# Designing a minibinder for an HNH endonuclease motif protein

The target is an HNH endonuclease signature motif containing protein from Actinomycetes.

Target sequence: SVPLDLGRKHRLVKPHQRRALIARDRGCAFPSCHLPPRWTDAHHVIHWKDGGPTDLHNLVLLCRRHHRVIHHSHWDIRMINGLPHFLPPSWLDHTRTPRRNTLHTQHL

Starting binder: SYEDELDEMYNMMMTMARRNGVDPKLIEKFRKAYLRVRKRPTPEAAMALNELHEAIIDEIDDGEGDDDY

A model of the two together, with the target as the first chain:
Amino acid sequence: SVPLDLGRKHRLVKPHQRRALIARDRGCAFPSCHLPPRWTDAHHVIHWKDGGPTDLHNLVLLCRRHHRVIHHSHWDIRMINGLPHFLPPSWLDHTRTPRRNTLHTQHL
Amino acid sequence: SYEDELDEMYNMMMTMARRNGVDPKLIEKFRKAYLRVRKRPTPEAAMALNELHEAIIDEIDDGEGDDDY
């Protein structure tokens, strides 16, 4: 079987990794985003060029809009208990309280 | 610092917005929202600024497809 984490050997996310990310994130992981998995790509939290591994704990699903938000803002991504959390810029929230998208797992 | 992050974000977005020809009315709204937070950083003012920040991001064409390869 192929391991889920590929480390520094492979930059590109493999289909079995994407299936695992979909099971975890269920869509765009950015807080309050409702976009389903088909509108997302996997994003390295620590960029590949900066030594980031192609591992599930270093990957997060983001839609194009929120990928661009991450690129143009001081939001930080932190994996807490294996789940992606987003720390807002200090001008938006002085406490920088980690935020998680709960929309994909909401129940009535 | 909070002020340093705010000012850095503002200056970068104004540069990008002008470079990309973003709607001047949106730019002026963004500038006013920034000044409001700078003067009195309430949660309401910060949220309004954040909405305009994201609206400007939507209008810029930055070609950022390759950073995550």

All structures here are computed, and the effect of each substitution is inferred from those predictions rather than measured.

## The binder's first helix and the target's W91

Problem: Classify the binder carrying Y2F, M9A and D68S as predicted to be affinity-enhancing, affinity-reducing or neutral relative to its parent, the starting design.

Solution: Strongly affinity-reducing, by prediction. In the parent, Y2 and M9 of helix 1 rest against target W91, while D68 in the tail only grazes the target. This design has no reliable pose, so contacts cannot explain the loss.

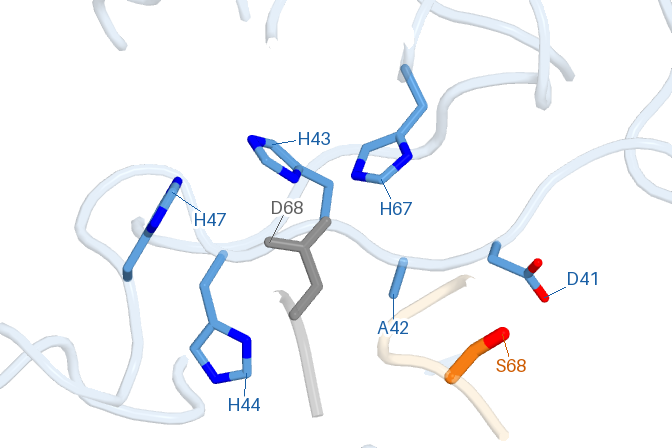
D68S overlaid on the parent's pose near target H43, H44, H47 and H67, with the old side chain gray, the new one orange and target residues blue. These views use one predicted model apiece and draw its polar contacts as dashes; the description keeps to bonds found in a majority of the models.

Problem: If S1Y, M13H and D68E are made, would you expect a stronger or weaker binder?

Solution: Weaker, in the model. Y1 finds no lasting partner, H13 hydrogen-bonds to the backbone of target H72, and E68 lies against target H47. Elsewhere, binder Y2 leaves target W91, and binder D58 loses its salt bridge to target R65. These losses may outweigh the gains.

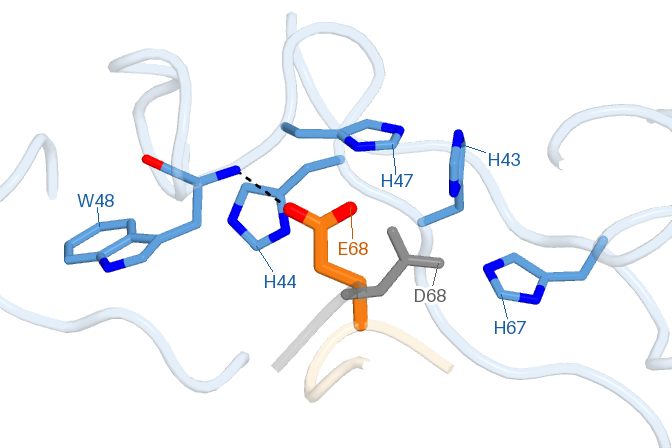
D68E near target H43, H47 and H67.

Problem: Is the L6Y, M16V, A46W design predicted to bind less well than the parent?

Solution: Yes, far weaker binding is predicted. The parent's L6 meets target W91, M16 brushes target H72, and A46 in helix 3 sits against target L92. Larger rings at 6 and 46 could crowd this patch, but without a dependable pose that remains a guess.

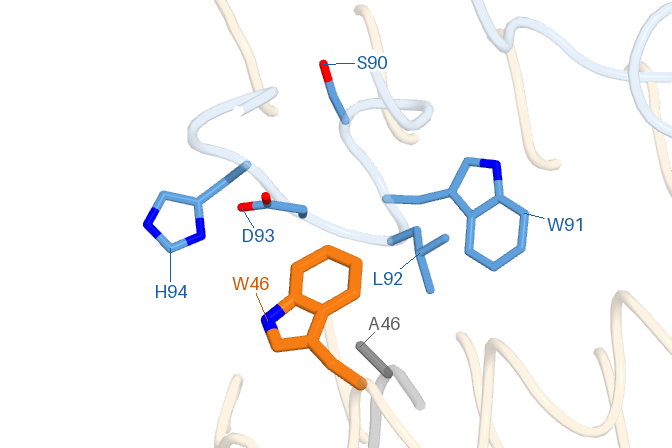
A46W near target W91 and L92.

## The third helix and the target's arginines

Problem: Describe how the Y2Q, E54R, Y69F design is expected to bind compared with the parent.

Solution: It is predicted to bind more weakly. Q2 keeps contact with target S90 and W91, while F69 in the tail gives up target R11. In helix 3, the parent's E54 forms a salt bridge with target R65, whereas R54 sets a positive charge beside it. Repulsion is a plausible cause, though E54R is not tested alone.

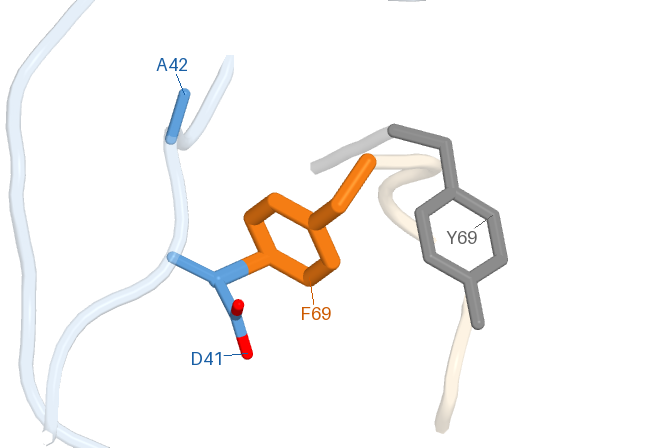
Y69F near target D41 and A42, with the parent overlaid on the new pose.

Problem: Is the A55D, D61F, D62A design modelled as affinity-enhancing, affinity-reducing or neutral?

Solution: Affinity-enhancing, by prediction, so it becomes the parent. Where A55 had no steady partner, D55 forms a salt bridge with target R65. At the end of helix 3, F61 lays its ring against target R68 and H72, which D61 hardly engaged. A62 sacrifices a salt bridge to target R68 and a hydrogen bond to H72, but bonds through its backbone to R64 and R68, and binder D58 takes over the salt bridge. Together, the changes seem to suit arginine, which offers both a charge and a surface to cover.

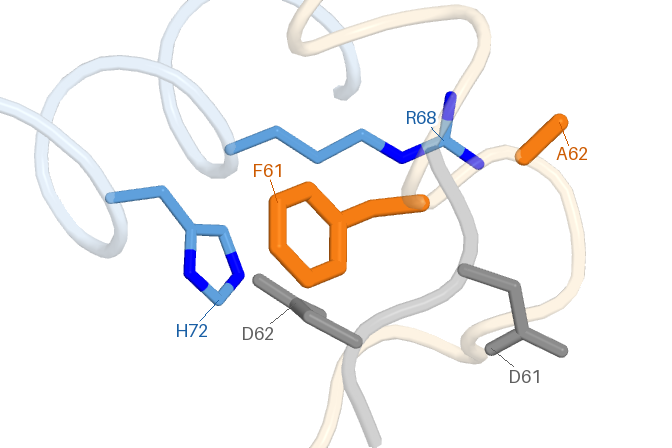
D61F and D62A near target R68 and H72, with the previous parent overlaid on the new pose.

## The W91 patch and the R65 flank

Problem: If L6E alone is made, would you predict a stronger or weaker binder?

Solution: Much weaker, in the model. Like leucine, E6 lies against target W91, but binder L49 and N50 lose their hold on that ring, and binder E5 loses its hydrogen bond to target S90. Putting a carboxylate into a nonpolar cluster probably costs hydration and unsettles the neighbors.

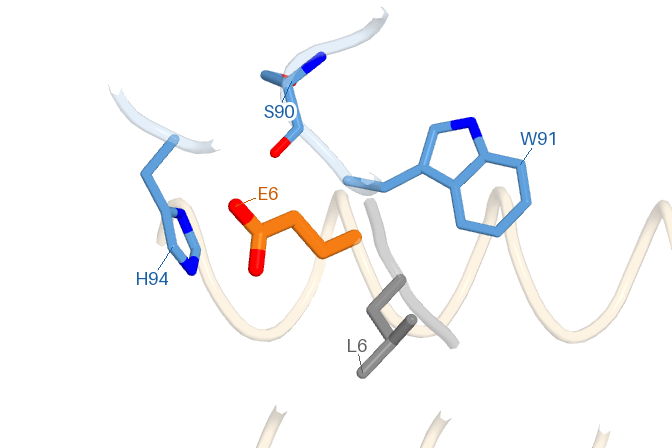
L6E near target S90, W91 and H94.

Problem: Is poorer binding expected from M9A, L49Y and D58E together?

Solution: Yes, weaker binding is predicted. A9 and Y49 still touch target W91, though binder N50 trades packing there for a hydrogen bond. E58 remains against target R65 but lacks the salt bridges D58 makes to R65 and R68. Keeping a charge may not suffice when a longer side chain moves it.

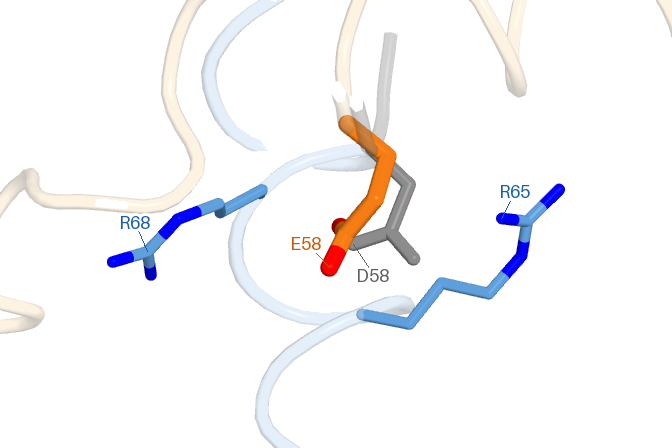
D58E near target R65 and R68.

Problem: How is the E51Q, D55N, Y69T design expected to bind compared with the parent?

Solution: More weakly, the model predicts. Position 51 only skims target R65 either way. N55 loses the salt bridge to that arginine, T69 loses the parent's contact with target K49, and binder D58 no longer pairs with target R68. Removing negative charge beside these arginines is a likely contributor.

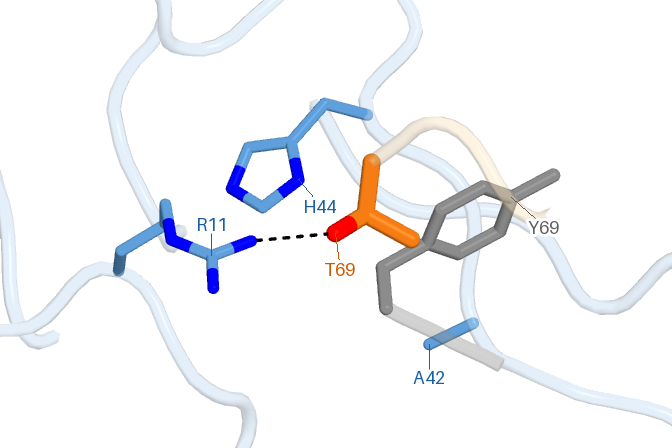
Y69T near target R11, A42 and H44, with the parent overlaid on the new pose.

## Around the target's H72 and W75

Problem: Classify the M12R, H53E, D67E design by its computed effect on affinity.

Solution: It is predicted to be affinity-enhancing, and all three substitutions carry forward. R12 in helix 1 hydrogen-bonds to the backbone of target H72, where M12 had no stable contact. E53 gives up the histidine's packing on target W91, and E67 only brushes target H67. Elsewhere, binder E51 gains a salt bridge to target R65 and binder D68 settles against target H43. The benefit may be partly indirect.

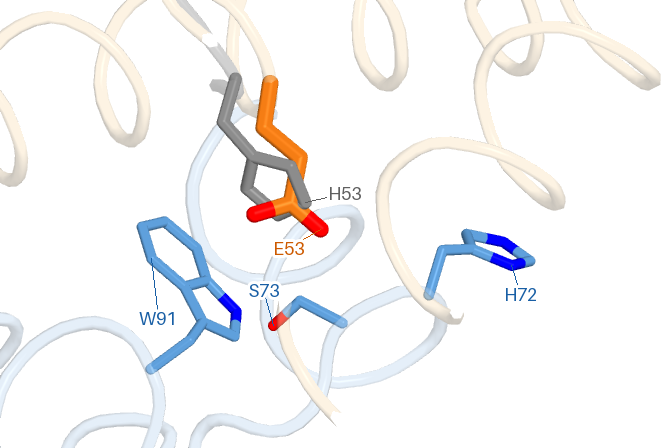
H53E near target H72, S73 and W91.

Problem: If E54H is made, would you expect a stronger or weaker binder?

Solution: Stronger, by prediction, and this design becomes the parent. E54 pairs with target R65, hydrogen-bonds to H66 and touches V69. H54 drops those polar links, but nestles against target F30, V69 and W75 and hydrogen-bonds to W75. Binder N50 also regains its packing on target W91. A polar ring appears to suit this largely nonpolar pocket better than a carboxylate, perhaps because binder E51, D55 and D58 already serve R65.

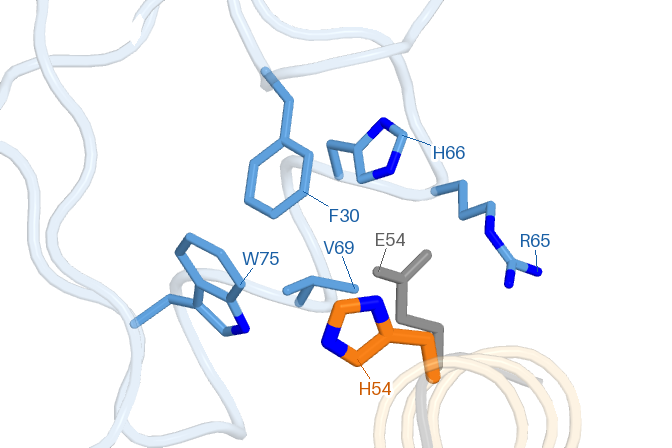
E54H among target F30, R65, V69 and W75.

Problem: Is the H54M design predicted to bind less well than the parent?

Solution: Yes, weaker binding is expected. M54 still lies against target F30 and V69, but neither packs against W75 nor hydrogen-bonds to it. Nonpolar bulk alone seems insufficient, although this comparison cannot separate the value of histidine's ring from that of its hydrogen bond.

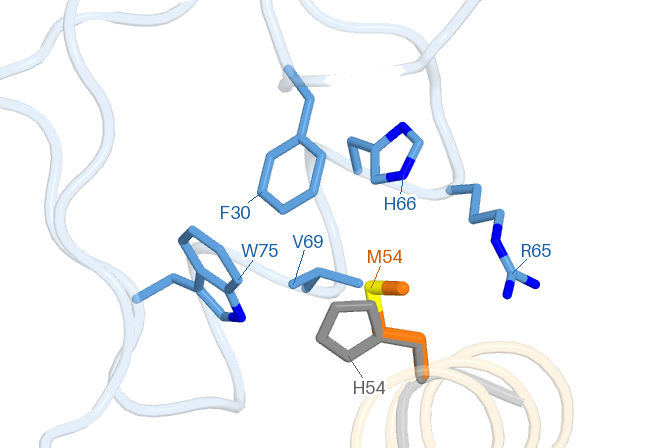
H54M among target F30, V69 and W75.

Problem: Describe the predicted binding of the A45R, H54M, G65D design relative to the parent.

Solution: It binds more weakly in the model. Position 45 has no steady partner before or after, and D65 in the tail merely grazes target R64. M54 again misses target W75, and binder A46 leaves target L92. Since H54M is unfavorable alone, it could account for the decline.

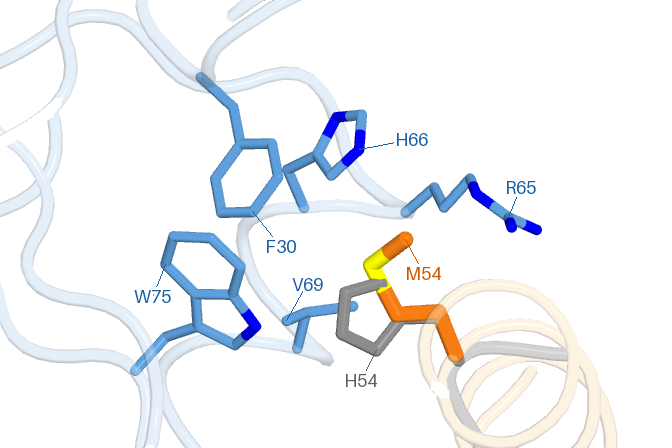
H54M near target F30, V69 and W75 in the design with A45R and G65D.

## The binder's ends and outer face

Problem: Is the Y2A, A46S, E64I design modelled as affinity-enhancing, affinity-reducing or neutral?

Solution: Roughly neutral, by prediction, and the parent stays. A2 loses most of the tyrosine's contact with target S90 and H94, S46 keeps target L92, and I64 gives up a glancing contact with target R68. The ring at position 2 seems dispensable, unless the other substitutions compensate.

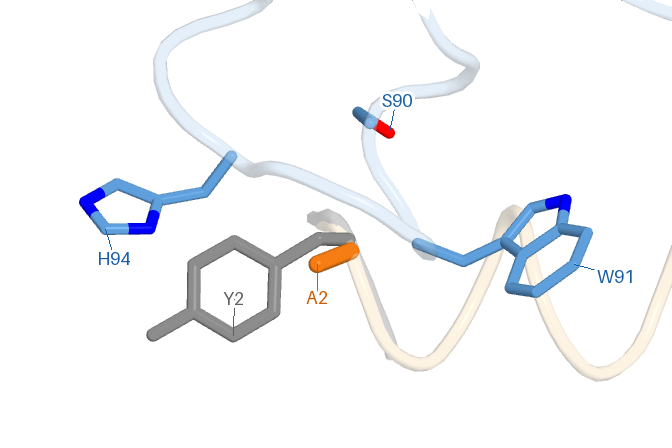
Y2A near target S90, W91 and H94.

Problem: If K39A is made, would you predict a stronger or weaker binder?

Solution: Neither; predicted binding is comparable, and K39 is retained. This position in helix 2 has no steady target contact with either side chain, which probably explains the indifference.

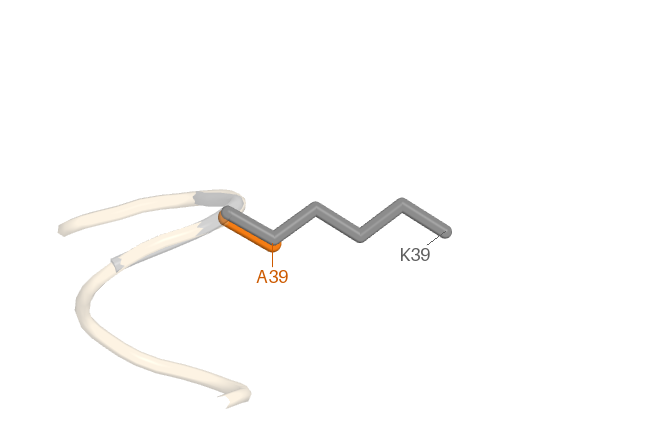
K39A, with no target residue close enough to be drawn.

Problem: Is weaker binding expected from D68N?

Solution: No, comparable binding is predicted, and the parent is kept. Its D68 hydrogen-bonds to target H43, H67 and H71, whereas N68 holds no lasting contact. Those bonds apparently contribute little overall, perhaps because a flexible tail gives up freedom and water to form them.

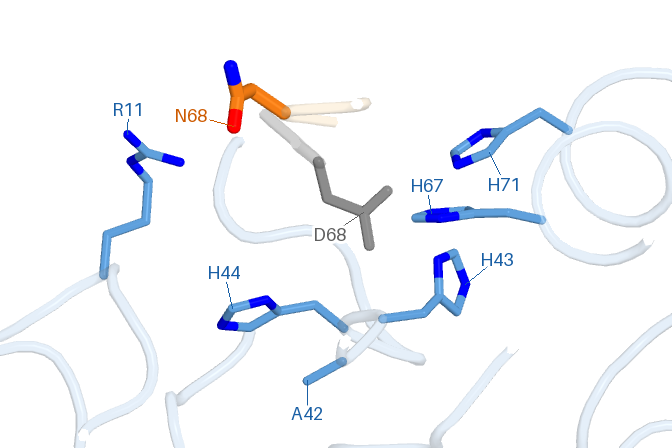
D68N near target H43, H67 and H71.

## The W91 and R65 regions together

Problem: How is the Y2F, M9L, E51K design expected to bind compared with the parent?

Solution: Far more weakly, the model predicts. F2 shifts from target S90 and H94 to W91, L9 keeps methionine's contact with W91, and binder A46 loses target L92. K51 removes a salt bridge and puts a positive charge near target R65. That reversal is a reasonable suspect, but Y2F and a change at M9 also occur in the first design, so helix 1 may share responsibility.

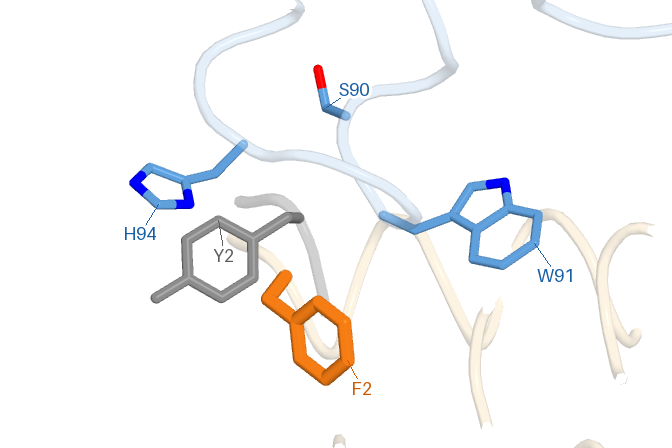
Y2F near target S90, W91 and H94.

Problem: Classify the L6E, N50M, D55M design by its computed effect on affinity.

Solution: Strongly affinity-reducing, by prediction. The pose shifts, and E6 leaves target W91 for H74 and S90. M50 keeps target W91 but loses the asparagine's contact with L92 and its hydrogen bond to W75. M55 cannot form the salt bridge to target R65. L6E alone is very unfavorable in an earlier parent, so the cost of the other two is uncertain.

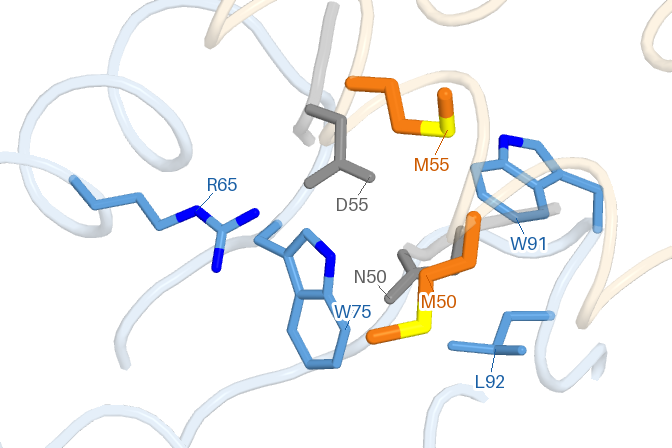
N50M and D55M near target R65, W75, W91 and L92.

## What the target wants

The best design is the one obtained with E54H. It carries M12R, H53E, E54H, A55D, D61F, D62A and D67E, and is predicted to bind far better than the starting binder, with a confidently modelled interface.

Final binder: SYEDELDEMYNRMMTMARRNGVDPKLIEKFRKAYLRVRKRPTPEAAMALNELEHDIIDEIFAGEGDEDY

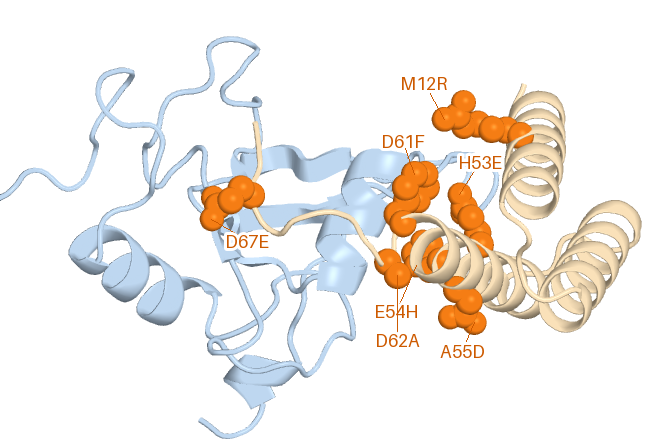
The final complex, with the target pale blue, the binder pale orange and side chains that differ from the start shown as orange spheres.

The predictions favor a largely nonpolar cradle for target W91 and L92, formed by binder L6, M9, A46, M47 and L49, with N50 adding a hydrogen bond to target W75. At binder position 54 they favor histidine over glutamate or methionine, apparently because it both fits against target F30, V69 and W75 and hydrogen-bonds to W75. Positions 6 and 54 have the clearest support, since each is tested alone.

Designs with several substitutions suggest keeping acids at binder 51, 55 and 58 to meet target R65 and R68, with aspartate at 58. Binder I57 and an aromatic ring at 61 cover target R68 and H72. Binder positions 39 and 68 tolerate K39A and D68N, so the tail's hydrogen bonds appear optional.

The predictions argue against glutamate at binder position 6 and, less directly, against added bulk around target W91 and L92, or lost acids and new positive charges facing target R65.